An arginine stands out in the binding site of this target, an ACT domain-containing protein from unclassified Acidobacteriota. It lies in a loop just beyond a strand, where a 65-residue minibinder meets both its backbone and its charged side chain. All structures and binding effects described here come from computation, and only experiments could confirm them.

Target sequence: MPVVPQLVVTAANRPGTLARVCETLAAGRVNITGLDCSGPQRQIRLLVNNTGRAERLLRKAGVRARVEEVLAVTLPDRPGSLARVARKLARAGININYGYATVPRGSRRATIVLGVGSPRRAARRAR

Starting binder: SSSDVYYTIGFDKESKYFYLKDDDGNVYFSDKKEEVKKFLKENFGENYEILLKIAEEFYEIFLKN

Here is the predicted structure of the unmutated complex.
Amino acid sequence: MPVVPQLVVTAANRPGTLARVCETLAAGRVNITGLDCSGPQRQIRLLVNNTGRAERLLRKAGVRARVEEVLAVTLPDRPGSLARVARKLARAGININYGYATVPRGSRRATIVLGVGSPRRAARRAR
Amino acid sequence: SSSDVYYTIGFDKESKYFYLKDDDGNVYFSDKKEEVKKFLKENFGENYEILLKIAEEFYEIFLKN
């Protein structure tokens, strides 16, 4: 289970922040592969195909963002035992604080993102 | 591009809600699995099966742990 970088945009509650993020990344030819806008409740979470470029593009656009490490799991057309992963992390005392997936229209595959307390230890324990 | 049309489903431990967000920015919430299933079928037909599977995995992760 890989540890991957996730961008976290701390929006200032301005209308249009999500649109500005998406337009900025598209103009810079960065693809969004995961997106979550529903945390508590002013954060935009992004997985992208080039985190460093995305971070620089967002900074130039005046968008404050940070990078966190998260767990990522790709689900095939028969999703695996994600609950088994969660039980392994629970036995190791690792909190799972949130999860999300972005599913393209018509896709039978998705990447699941888990926000965890100790990402690198979690990746080892979830093997 | 095909990546322009997508759905986000998730769960947050603090709020204890399932949520679903479409690419228009609409957000839908429930803490009840049967309501999520009905909502997904009615609004997300071609992605219903994968979204329901993800919702079930999140239910196991966040509500049974």
């Amino acid at each position: 289970m890989p540890v991957v970088p996730q961008l976290v945009v701390t929006a200032a509650n301005r209308p249009g922040t999500l649109a500005r993020v998406c337009e900025t990344l598209a103009a810079g030819r960065v693809n969004i592969t995961g997106l979550d806008c529903s945390g508590p409740q002013r954060q935009i979470r992004l997985l992208v195909n080039n985190t460093g470029r995305a971070e620089r593009l967002l900074r130039k656009a005046g968008v404050r963002a940070r990078v966190e490490e998260v767990l990522a799991v790709t689900l095939p057309d028969r999703p695996g035992s994600l609950a088994r992963v969660a039980r392994k992390l629970a036995r190791a005392g690792i909190n799972i604080n949130y999860g999300y997936a972005t599913v393209p229209r018509g896709s039978r595959r998705a990447t699941i993102v888990l926000g965890v307390g100790s990402p690198r230890r979690a990746a080892r324990r979830a093997r | 591009s095909s990546s322009d049309v997508y759905y986000t489903i998730g769960f947050d431990k603090e709020s204890k809600y399932f949520y679903l967000k479409d690419d228009d920015g609409n957000v839908y919430f429930s803490d009840k699995k049967e309501e999520v299933k009905k909502f997904l079928k009615e609004n997300f037909g071609e992605n219903y099966e994968i979204l329901l599977k993800i919702a079930e995995e999140f239910y196991e992760i966040f509500l049974k742990n």

The arginine is target R105. In the starting design, the binder's first strand and flanking loops pair with the target backbone from N97 to R105. The binder's second strand lies against target D36, C37 and S38, while its second helix covers a largely nonpolar surface that includes target L82, I96 and V103.

## Variant 1: Y6->F

The substitution Y6->F, in the binder's first strand, scores level with the starting design, which remains the current lead. Without its hydroxyl, the ring still rests on target T102 and also reaches P104. Binder V5, E46 and N47 lose their packing against target R105, so gains and losses may cancel.

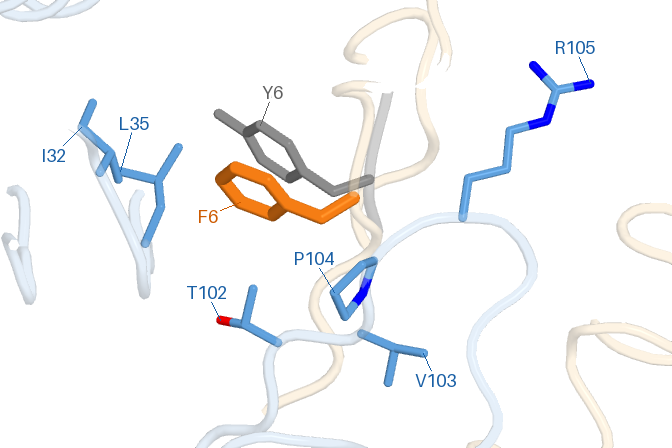
Y6->F near target T102, P104 and R105, with the old side chain in gray, the new one in orange and target residues in blue. Dashes in these pictures mark polar contacts in a single prediction; some don't hold up in repeat predictions, and the text doesn't count them.

## Variant 2: I50->Q

In the second helix, I50->Q is predicted to be harmful and is dropped. The isoleucine lies against target R108, whereas the glutamine variant cannot be placed reliably on the target. A polar amide may be a poor replacement for a hydrocarbon side chain beside the arginine's aliphatic stem.

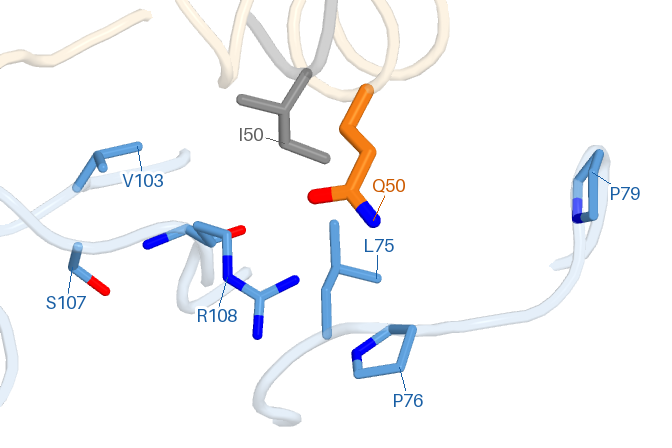
I50->Q with target P79, V103, S107 and R108.

## Variant 3: Y19->M

With Y19->M in the second strand, computed binding goes up sharply, and the variant becomes the current lead. The tyrosine hydrogen-bonds to target D36 and touches D36 and S38. Methionine gives up that bond but extends the packing to target C37. Binder D12 also gains contacts with target S38 and G39 and a salt bridge to R45, although binder K21 and E46 lose some packing. The slimmer, flexible side chain plausibly lets this region settle closer to the target.

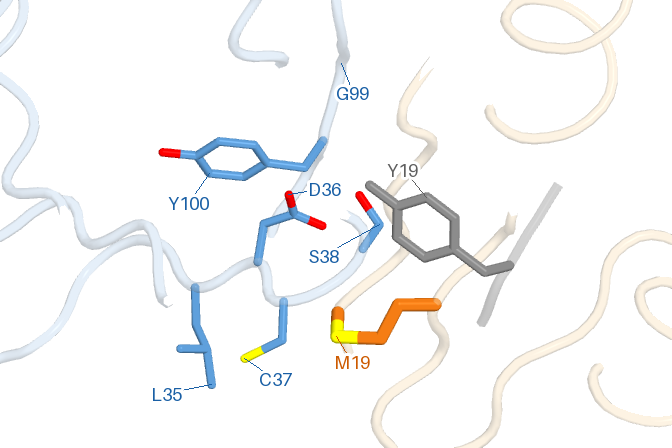
Y19->M beside target D36, C37 and S38.

## Variant 4: Y6->E, E14->D and E46->K

Combining Y6->E, E14->D and E46->K gives what is expected to be a much weaker binder, and none is kept. Binder position 6 leaves target T102 for contacts with V103, R105 and G106, while binder V5 loses its backbone bond to target R105. In the binder's loops, positions 14 and 46 lose touch with target P40 and G106, respectively. The end of the strand pairing appears to shift, but the cost cannot be assigned to a single substitution.

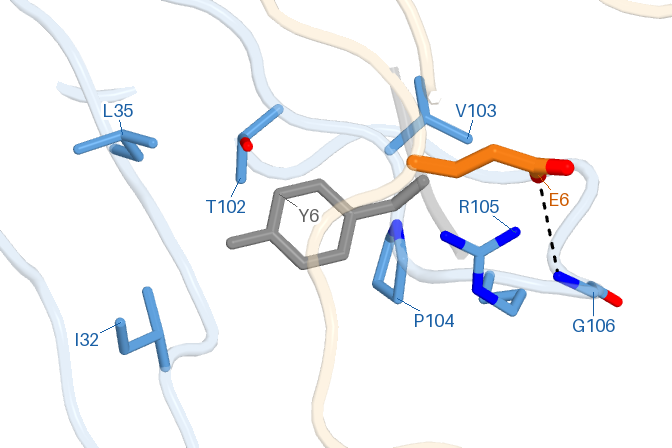
Y6->E with target T102, V103, R105 and G106.

## Variant 5: K13->H

K13->H, in the loop after the first strand, scores far below the current lead and is discarded. Both lysine and histidine lie against target N97 and form a backbone hydrogen bond with it. The only contact lost is elsewhere, between binder F58 and target I112. The contacts do not explain so large a drop.

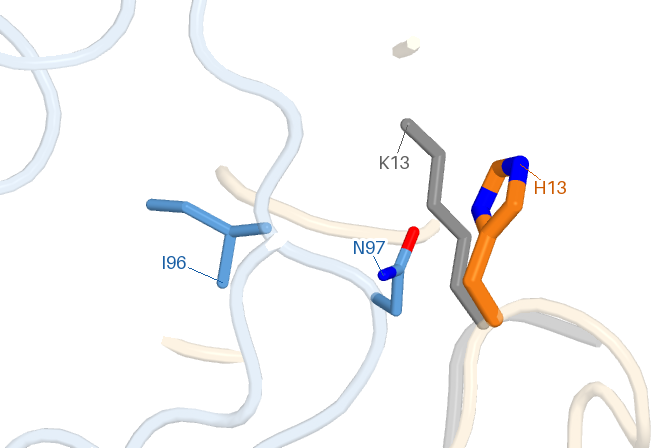
K13->H next to target I96 and N97.

## Variant 6: D23->N, L51->Y and E57->F

A variant carrying D23->N, L51->Y and E57->F is far less likely to bind, by the model, and is set aside. In the current lead, binder loop residue D23 forms a salt bridge with target R105. On the binder's second helix, L51 touches target V103, and E57 touches target L82 and bonds to the backbone of G80. The variant has no dependable pose. Lost polar interactions or added bulk could be responsible, and their effects cannot be separated.

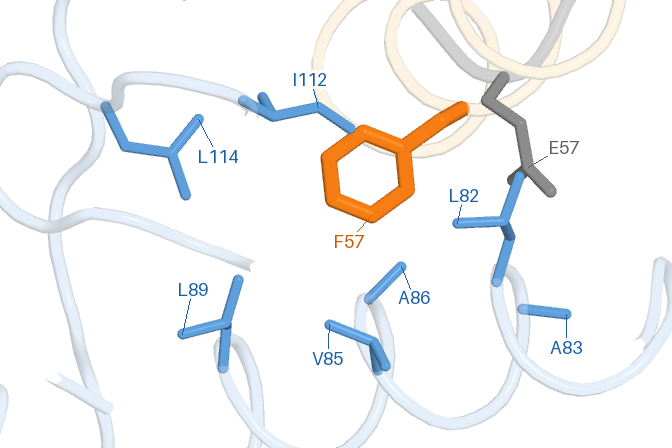
E57->F near target L82, A83 and A86.

## Variant 7: E46->A

The loop substitution E46->A is predicted to be harmless, but brings no gain and is not adopted. The glutamate touches target G106, while alanine makes no lasting contact. That interaction therefore seems to contribute little.

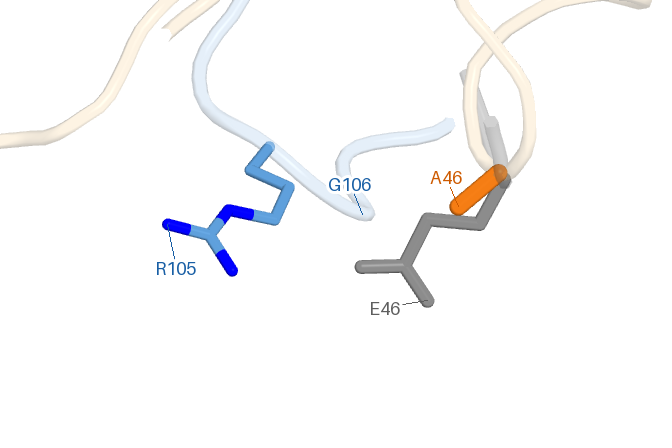
E46->A with target R105 and G106.

## Variant 8: D12->G

Computed binding goes down steeply with D12->G in the first strand, so the aspartate stays. It forms a salt bridge with target R45, makes a backbone hydrogen bond with S38 and fits against S38, G39 and Y98. With glycine, the binder's placement becomes uncertain. Glycine removes the charge and the packing surface and also makes a strand more flexible, any of which could contribute.

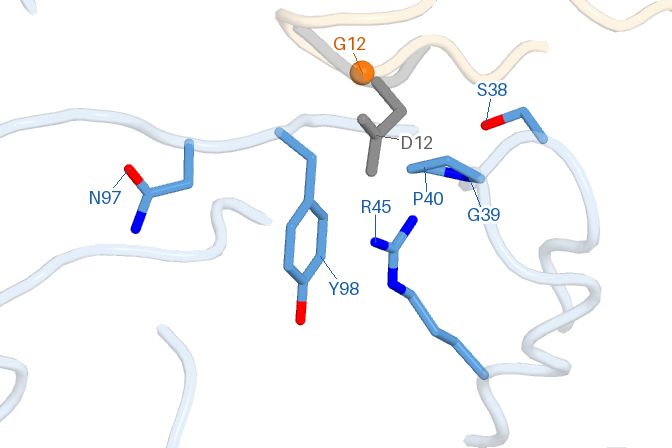
D12->G among target S38, G39, R45 and Y98.

## Variant 9: Y6->F

Tried again with M19 in place, Y6->F scores above the current lead and is carried forward. The ring keeps target T102 and now also reaches I32 and L35, nonpolar side chains well suited to phenylalanine. Binder E46 gains a bond to the backbone of target G106. The same substitution is neutral in variant 1, where it does not reach this nonpolar pair, so its value seems to depend on how the rest of the binder sits.

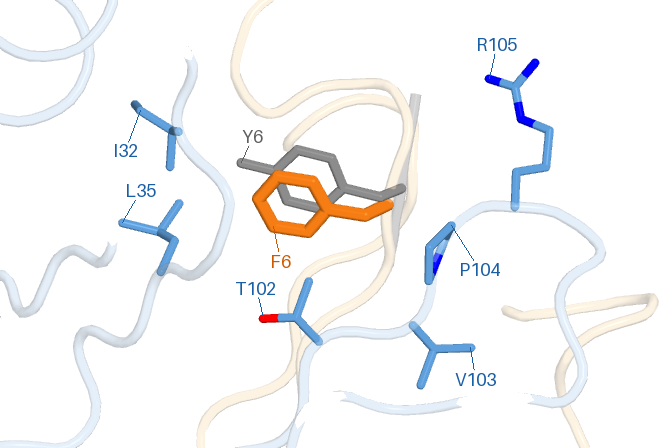
Y6->F with target I32, L35 and T102.

## Variant 10: E57->R

Reversing a charge on the second helix, E57->R is predicted to be very harmful and is rejected. The glutamate hydrogen-bonds to the backbone of target L82 and A83, near the start of a helix. Arginine retains only the packing against L82, and binder N47 loses contacts with target P104 and R105. The first turn of a helix exposes backbone NH groups, which probably favor a carboxylate over a positively charged donor.

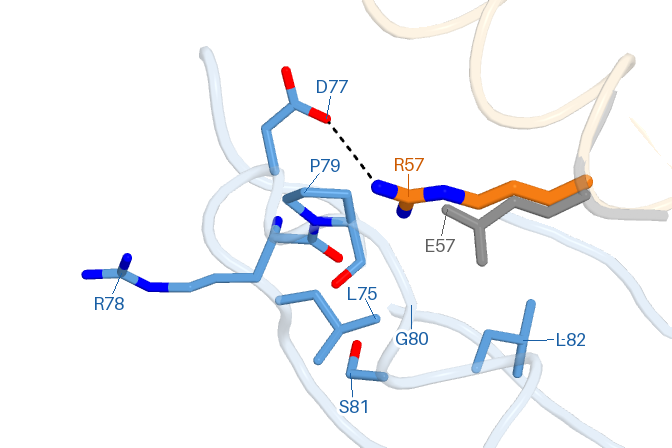
E57->R near target G80, S81 and L82.

## Variant 11: L51->F

L51->F, also in the second helix, is expected to make a stronger binder and joins the current lead. Leucine touches target V103, and the larger ring spans both V103 and A101. Binder T8 gains hydrogen bonds to target A101 and T102, while binder Y7 and E46 lose contacts with the target's R105 and G106 loop. Fuller nonpolar packing over the target strand may outweigh those losses.

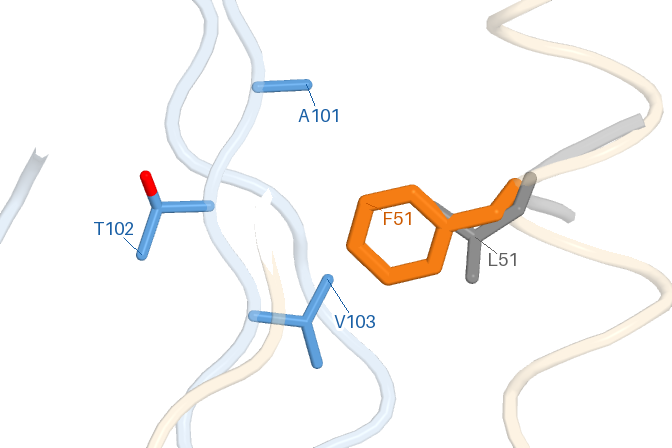
L51->F against target A101, T102 and V103.

## Variant 12: K21->L

Computed binding holds steady with K21->L in the second strand, and the lysine is retained. Lysine lies against target L35, which leucine only grazes. Binder I61 gains a contact with target I96, and binder S15 loses one with target G39. Greater hydrophobicity brings no evident benefit here.

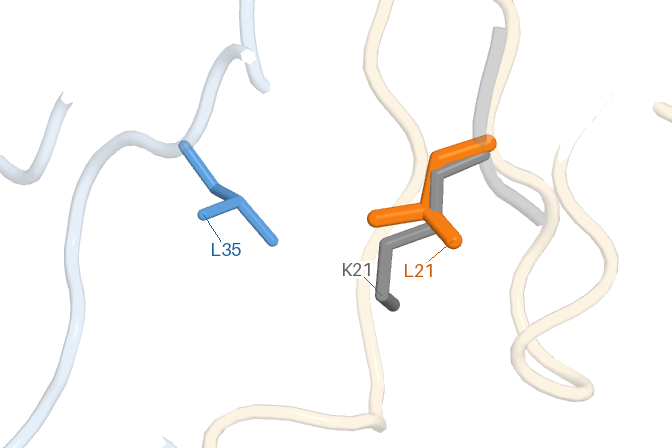
K21->L beside target L35.

## Variant 13: D22->N, Y28->L and N47->Y

Together, D22->N, Y28->L and N47->Y make the design more likely to bind, by the model, and all three enter the current lead. Binder positions 22 and 28, in the second and third strands, have no persistent target contact before or after. In the second helix, N47 only brushes target V103 and S107, whereas tyrosine rests on V103 and bonds to the backbone of G106 and S107.

Elsewhere, binder T8 gains packing against target L35, and binder S3, D23 and F58 each lose some packing. The tyrosine's longer reach is a plausible source of the gain, but no variant tests it alone.

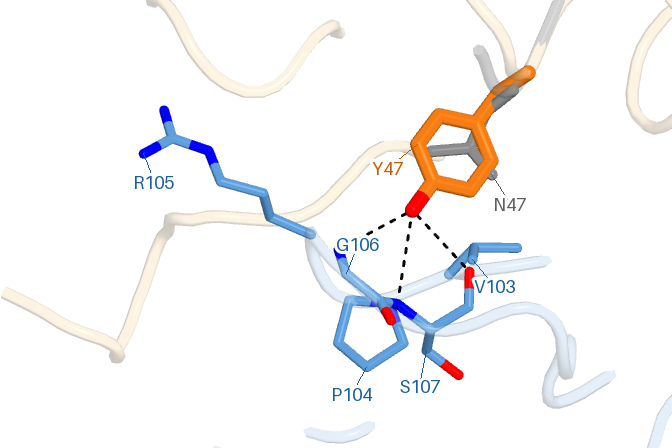
N47->Y with target V103, G106 and S107.

## Variant 14: F29->H

F29->H, in the third strand, scores about the same as the current lead and is not kept. Phenylalanine touches target C37 and R42. Histidine keeps the R42 contact and exchanges the packing on C37 for a hydrogen bond to its backbone, apparently an even trade.

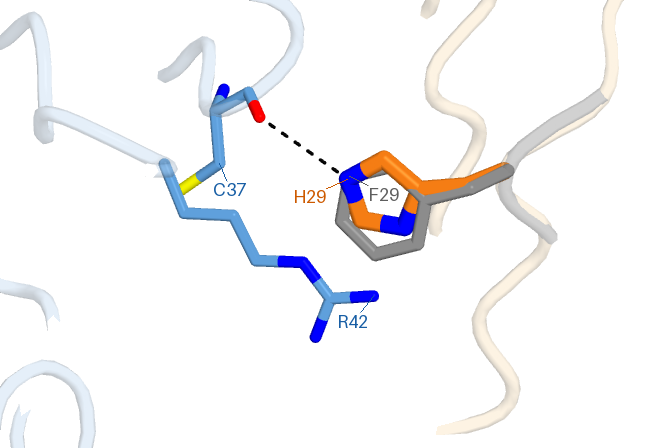
F29->H near target C37 and R42.

## Variant 15: I9->V

Shortening a first-strand side chain with I9->V is expected to give a weaker binder, so isoleucine remains. The backbone bond to target A101 survives, and binder F51 picks up contact with that residue. However, binder T8 loses packing against target L35 and T102, and binder S3 loses its bond to target C22. The extra methyl group may act indirectly, by helping to position the strand.

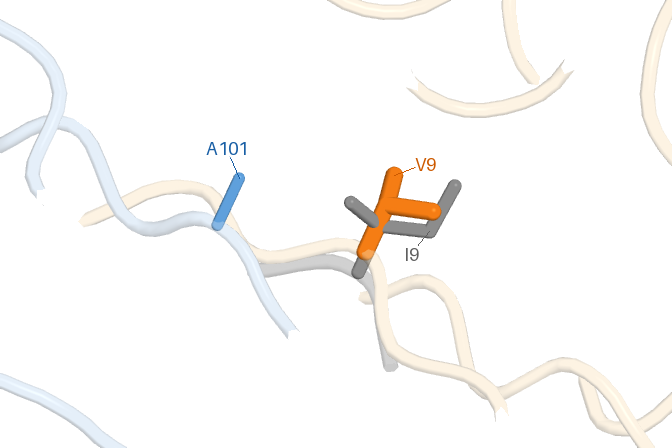
I9->V beside target A101.

## Variant 16: D12->Y, K13->Y and I61->V

The combination of D12->Y, K13->Y and I61->V scores far below the current lead and is discarded. Beforehand, binder D12 pairs with target R45, binder K13 meets target N97, and binder I61 reaches from the second helix to target L82, A86 and I96. No trustworthy pose emerges for the variant. Losing the salt bridge would fit variant 8, but position 13 is also sensitive in variant 5, and the smaller valine may add to the cost.

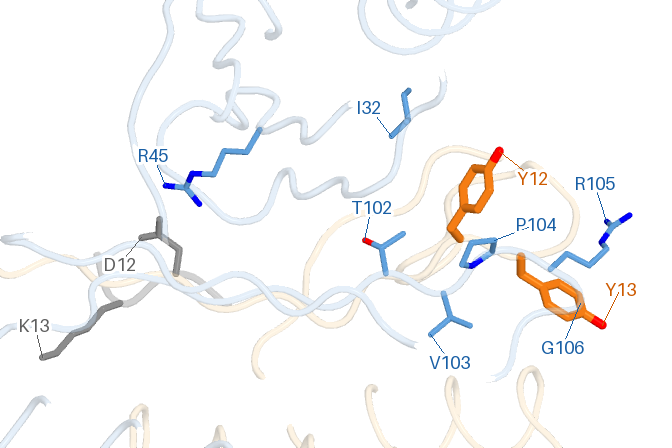
D12->Y and K13->Y, laid onto the earlier design's pose, with target residues including I32, R45 and T102.

## Variant 17: F58->Q

With F58->Q in the second helix, computed binding goes down greatly, and the current lead is unchanged. The phenylalanine covers target G99 and Y100, while the glutamine variant cannot be positioned with confidence. Glycine leaves the target strand's surface open to a broad, flat ring, which a flexible polar side chain probably cannot replace.

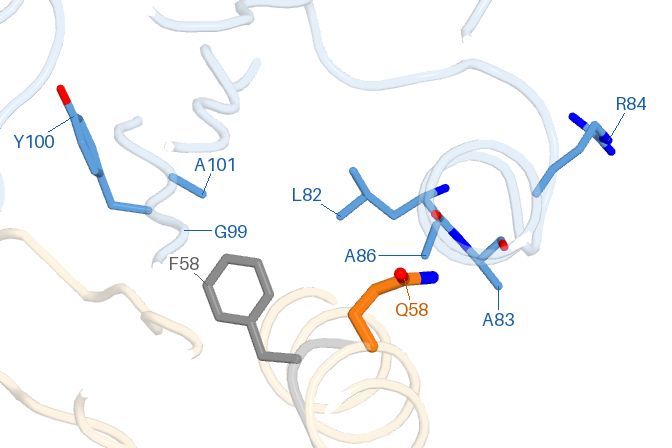
F58->Q, laid onto the earlier design's pose, near target L82, G99 and Y100.

## The resulting design

The best design overall is variant 13, which carries Y6->F, Y19->M, D22->N, Y28->L, N47->Y and L51->F. It is predicted to bind far better than the starting design, and its interface is modelled with confidence.

Final binder: SSSDVFYTIGFDKESKYFMLKNDDGNVLFSDKKEEVKKFLKENFGEYYEIFLKIAEEFYEIFLKN

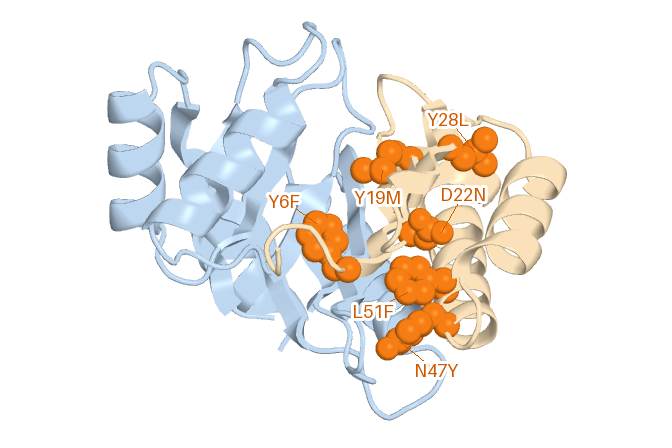
The final complex, with the target in pale blue, the binder in pale orange and side chains that differ from the start as orange spheres.

## What the target wants from a binder

The predictions favor an interface built on strand pairing, with the backbones of binder V5, Y7, I9, F11 and K13 bonded to target R105, V103, A101, G99 and N97, respectively. Around this pairing, they favor phenylalanine at binder position 6 for target I32 and L35, aspartate at 12 for target R45, and methionine at 19 for target D36 through S38.

On the binder's second helix, the preferred side chains are aromatic at 51 and 58, over the target strand, and acidic at 57, beside the start of the target helix. Tyrosine at 47 fits the pattern, though its support comes only from a combined change. Binder I54, I61 and F62 complete the nonpolar face but are not tested individually.

The predictions argue against glutamine at binder positions 50 and 58, arginine at 57 and loss of the aspartate at 12. Even I9->V and K13->H are disfavored, despite preserving their backbone bonds. Binder positions 21, 29 and 46 each tolerate the single substitution tried there and appear to offer more freedom.